# Side-chain swaps in a minibinder against a grass glutathione S-transferase

The site on this glutathione S-transferase from Poaceae mixes aliphatic and aromatic side chains with charged groups and loop backbone. A binder must cover this uneven surface while compensating any polar group that it separates from water.

Target sequence: MAGGDDLKLLGAWASPFVTRVKLALNFKGLSFEDVEEDLSNKSELLLSSNPVHKKVPVLVHNGKPICESVIIVQYIDEAFAGIGPSLLPSDPYERAIARFWAAYIDDKLVTPWV

Starting minibinder, 81 residues: SNQGNNRMILIDLQIVEMILKKIEKRQREHPDASKKKKRKIRKYLKTRLKVLQELREYVKKNKELSKFADKLIRRTKKALN

All structures and binding effects here are predicted by computation, and none is measured. Each design makes one swap in the incumbent, the best binder so far.

## N5->S

Binder loop residue N5 rests against target P89 and shares a backbone hydrogen bond with target L88. With N5->S in place, the binder is predicted to match the incumbent. Serine only grazes P89 and the bond disappears, suggesting that these contacts contribute little.

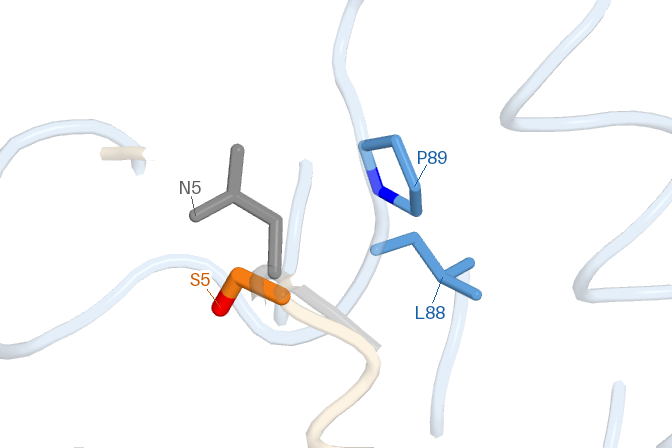
N5->S beside target L88 and P89, with the old side chain gray, the new one orange and target residues blue. Throughout, dashed lines are the polar contacts of just the one model drawn; the description keeps to bonds found in a majority of the models.

## I11->E

I11, in the binder's first helix, lies against target R20, L23 and A24. With I11->E, the modelled association deteriorates sharply. Glutamate keeps only L23, and binder R7 loses its hold on target P85 and S86. Burying a carboxylate among nonpolar groups probably costs more than nearby R20 can repay.

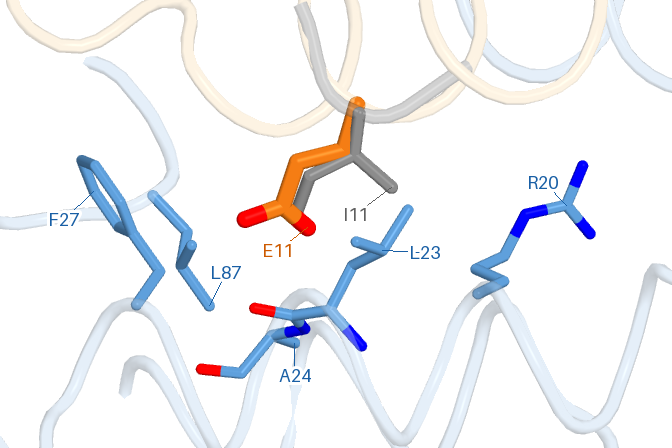
I11->E among target R20, L23, A24, F27 and L87.

## K22->E

K22, also in the first helix, has no lasting target contact. With K22->E, the binder is expected to grip about as well as before. Glutamate likewise finds no partner, which may explain why reversing the charge matters little in this design.

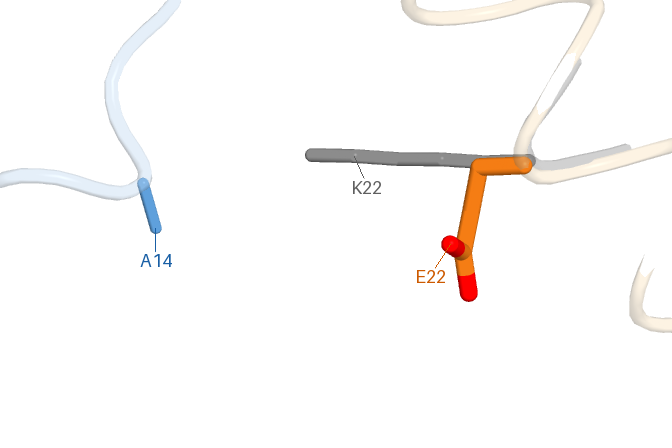
K22->E near target A14.

## R26->Q

Further along that helix, R26 makes no stable contact with the target. The predicted verdict on R26->Q is steady binding. Glutamine also stays unengaged, so the positive charge seems dispensable.

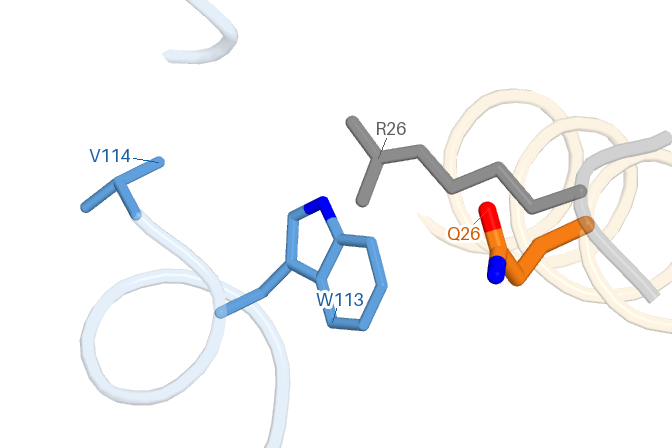
R26->Q near target W113 and V114.

## R26->E

The same unpartnered arginine now becomes an acid. With R26->E in place, the modelled binder appears to equal the incumbent. Glutamate gains no contact, consistent with a position largely indifferent to charge.

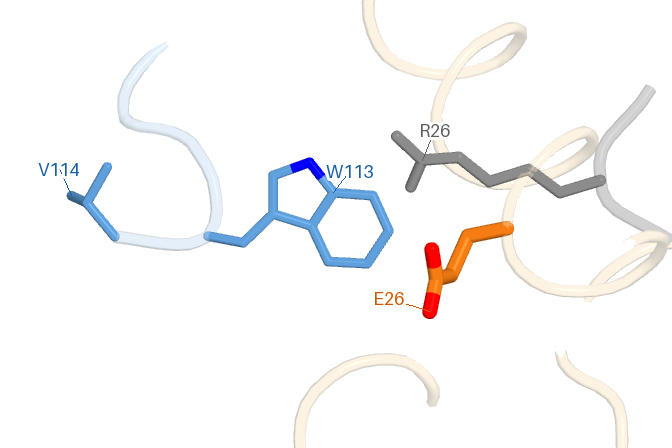
R26->E near target W113 and V114.

## Y44->R

Y44, in the binder's second helix, leans on target W113. With Y44->R, the computed association seems to hold. Arginine still meets W113, perhaps because its long chain and flat guanidinium can also cover an indole, while contacts elsewhere are both gained and lost.

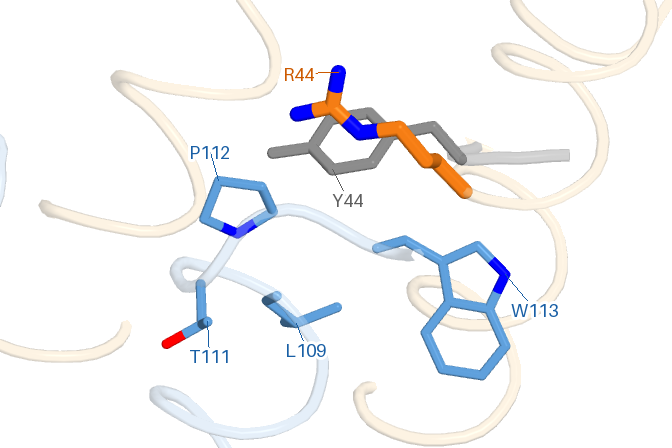
Y44->R beside target L109, T111, P112 and W113.

## I23->A

I23, in the binder's first helix, only brushes target W113. With I23->A, the predicted grip weakens. Alanine brushes W113 too, so the local contacts do not explain the loss. Isoleucine may support the binder's own fold.

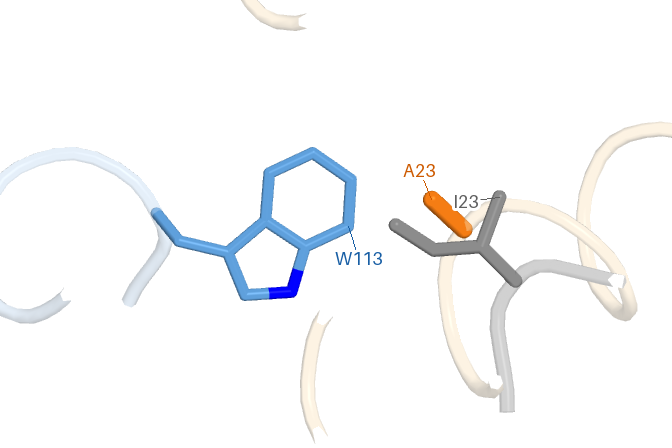
I23->A near target W113.

## R48->Y

R48, in the binder's second helix, lies against target L109 and hydrogen-bonds to its backbone. The computed verdict on R48->Y is improved binding. Tyrosine gives up the bond but stays against L109, while binder D12 reaches target A102 and binder Q14 reaches target L23, and a few other contacts lapse. A neutral ring may suit the leucine's nonpolar surroundings better than a charge. This swap is the first carried forward.

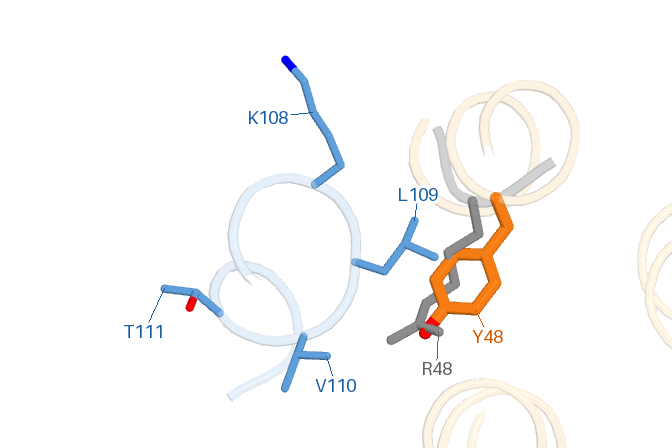
R48->Y beside target K108, L109, V110 and T111.

## I15->W

In the new incumbent, first-helix I15 sits against target P16 and R20. With I15->W in place, the binder is predicted to fall far below the incumbent. Tryptophan touches target P16, T19, L109 and V110 but leaves R20, and binder D12, Q14 and V16 lose contacts. The bulky indole probably displaces its neighbours, so touching more of the target need not mean fitting it better.

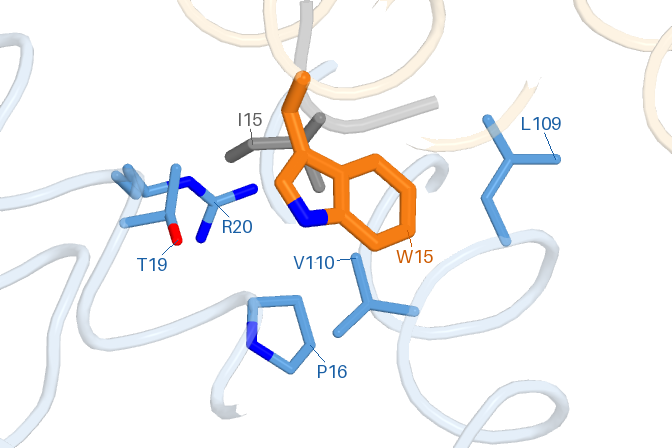
I15->W among target P16, T19, R20, L109 and V110.

## Y44->L

Binder Y44 now rests on target P112 and W113 and hydrogen-bonds to the backbone of target L109 and W113. With Y44->L, the predicted association holds. Leucine retains the nonpolar contacts without the bonds, suggesting that an aromatic ring is optional.

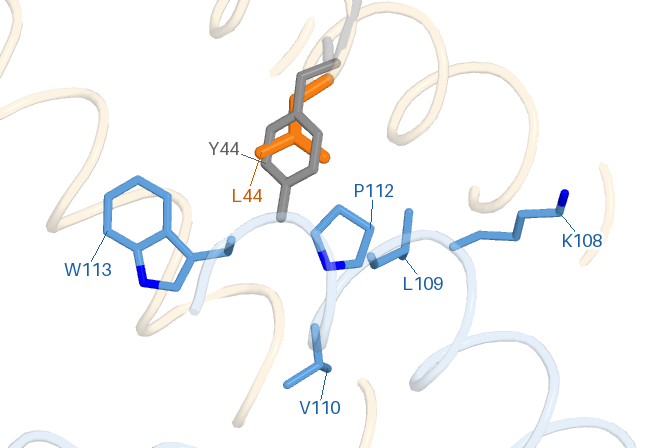
Y44->L beside target L109, P112 and W113.

## N5->Q

In this incumbent, loop residue N5 merely skims target S86 and L87. With N5->Q, the modelled grip is about the same. Glutamine skims target P89 instead, again suggesting a peripheral side chain.

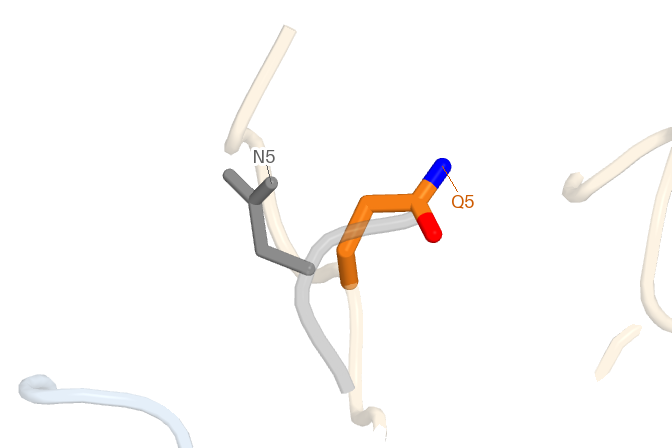
N5->Q, with no target residue close enough to be drawn.

## Y44->F

This swap removes the hydroxyl from binder Y44, the residue that bonds to the backbone of target L109 and W113. The predicted verdict on Y44->F is unchanged binding. Phenylalanine lies against target P112 and W113 without those bonds, which may be worth little more than bonds to water.

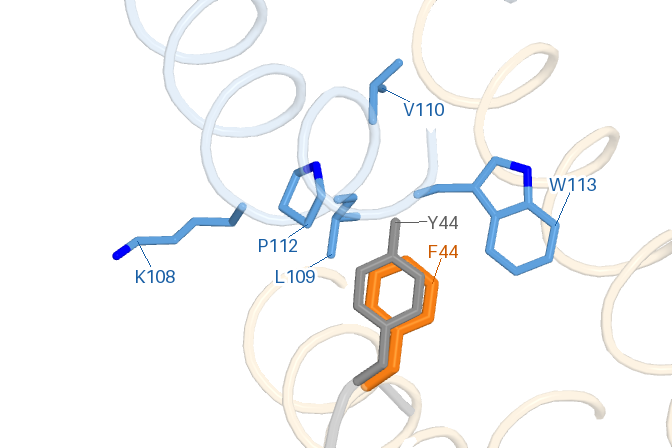
Y44->F beside target L109, P112 and W113.

## K22->E alongside Y48

In the incumbent carrying Y48, binder K22 touches target W113 and hydrogen-bonds to the backbone of target A14. With K22->E in place, the binder is predicted to outbind the incumbent, and the swap is carried forward.

Glutamate keeps W113 and loses the bond, while binder I15 gains target T19 and binder Y44 shifts from target P112 toward L109. No new salt bridge explains the gain, which may reflect a subtle reseating of the helices. Since the same swap is neutral in the starting binder, its benefit appears to depend on Y48.

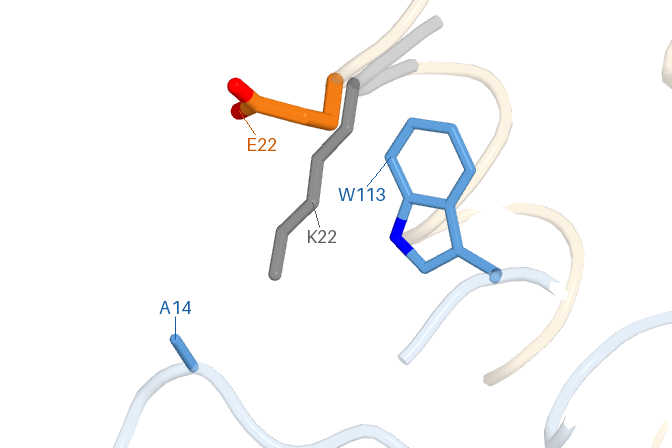
K22->E beside target A14 and W113.

## R7->M

R7, at the start of the binder's first helix, contacts target F27, P85 and L87 and hydrogen-bonds to the backbone of target S86. With R7->M, the computed association deteriorates. Methionine keeps F27 and L87, with a backbone bond to the latter, but loses P85 and S86. Binder M8 also slips from target V73 and A98. Arginine probably secures this end by combining a nonpolar stem with a hydrogen-bonding tip.

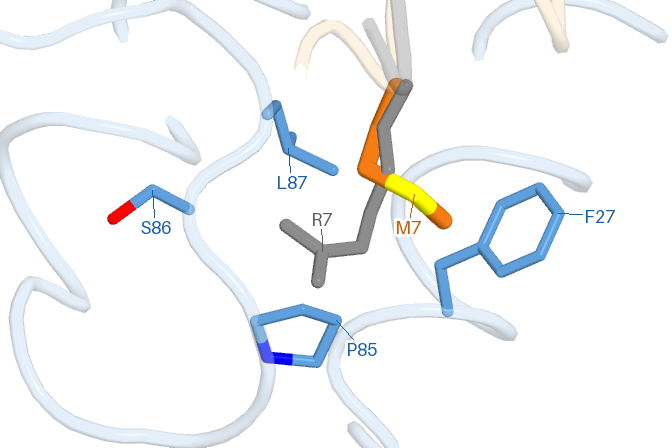
R7->M among target F27, P85, S86 and L87.

## G4->A

Binder loop residue G4 lightly touches the target loop from S86 to P89. With G4->A, the binder is expected to grip less well. Alanine makes no lasting contact, and binder I15 loses target T19. Glycine may allow a backbone shape or close approach that a methyl group hinders.

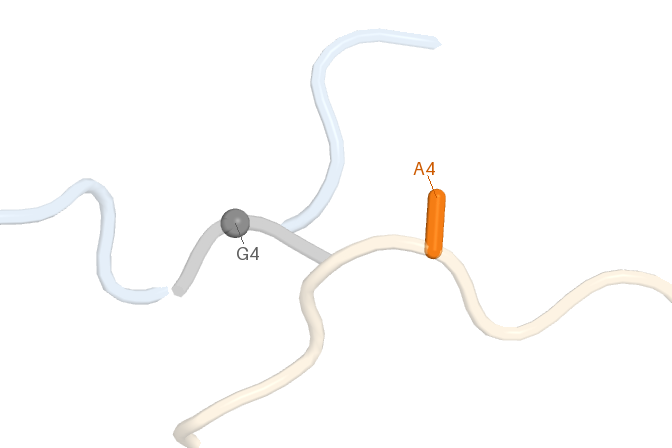
G4->A, with the old binder laid onto the new pose and no target residue close enough to be drawn.

## Q14->M

Q14, in the binder's first helix, rests on target L23. The modelled verdict on Q14->M is steady binding. Methionine keeps L23 and adds target F27, perhaps to little effect because binder R7, L10 and I11 already cover that ring.

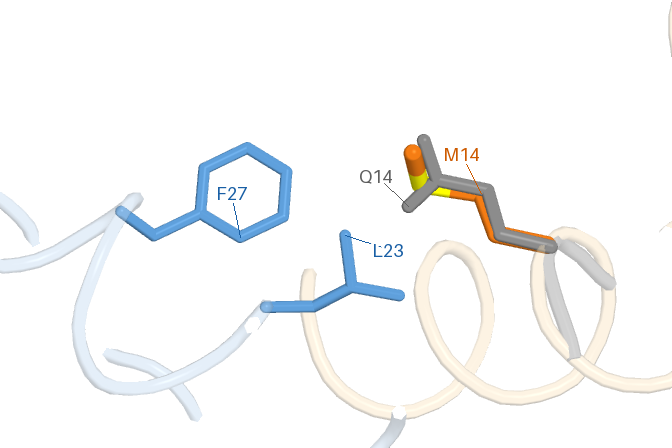
Q14->M beside target L23 and F27.

## V51->A

V51, in the binder's second helix, nestles among target Y104, K108 and L109. With V51->A in place, the binder is predicted to underperform the incumbent by a wide margin. Alanine still touches Y104 and L109 but no longer reaches K108. Removing two methyl groups probably leaves a poorly filled hollow.

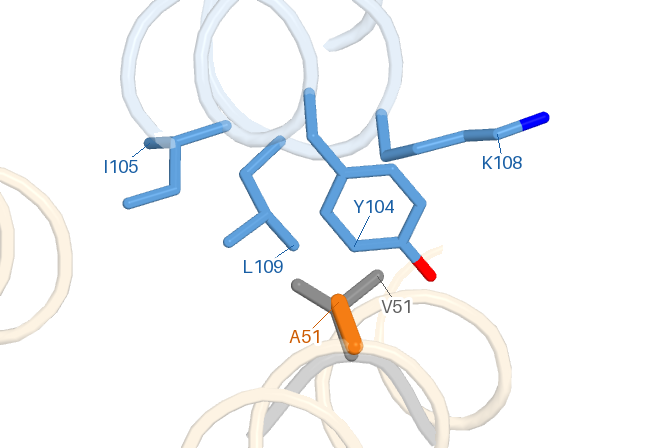
V51->A among target Y104, I105, K108 and L109.

## R48->Y and K22->E together

The best design carries R48->Y and K22->E, and is predicted to bind far better than the starting binder, with a confidently modelled interface.

Final sequence: SNQGNNRMILIDLQIVEMILKEIEKRQREHPDASKKKKRKIRKYLKTYLKVLQELREYVKKNKELSKFADKLIRRTKKALN

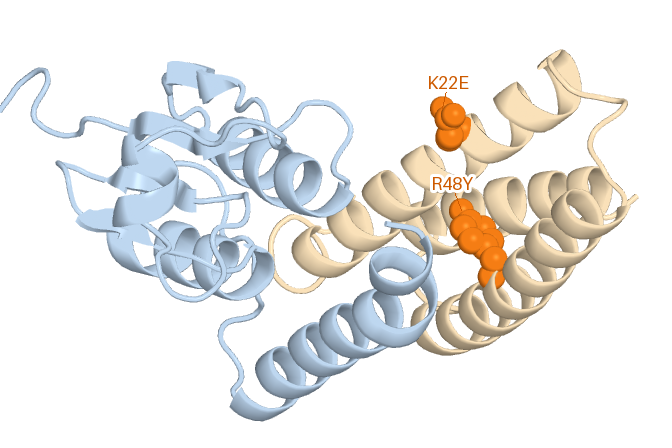
The final complex, with the target pale blue, the binder pale orange and binder E22 and Y48 as orange spheres.

The predictions favor a binder built around closely fitted aliphatic side chains: I11 against target R20, L23 and A24, I15 against target T19 and R20, and V51 among target Y104, K108 and L109. Binder R7 fastens one end to the target loop at S86. Toward the other end, the favored pairing is binder Y48 on target L109 with binder E22 beside target W113.

The model also places binder M8 against target V70 and V73, binder D12 in a salt bridge with target R20, and binder E54, L55 and Y58 around target W101, although no swap tests them. Binder positions 5, 14, 26 and 44 tolerate the alternatives tried.

The predictions disfavor methionine at binder position 7 and alanine in place of G4 or I23. Above all, they argue against an acid at position 11, a bulky ring at 15 and a side chain too small to fill position 51.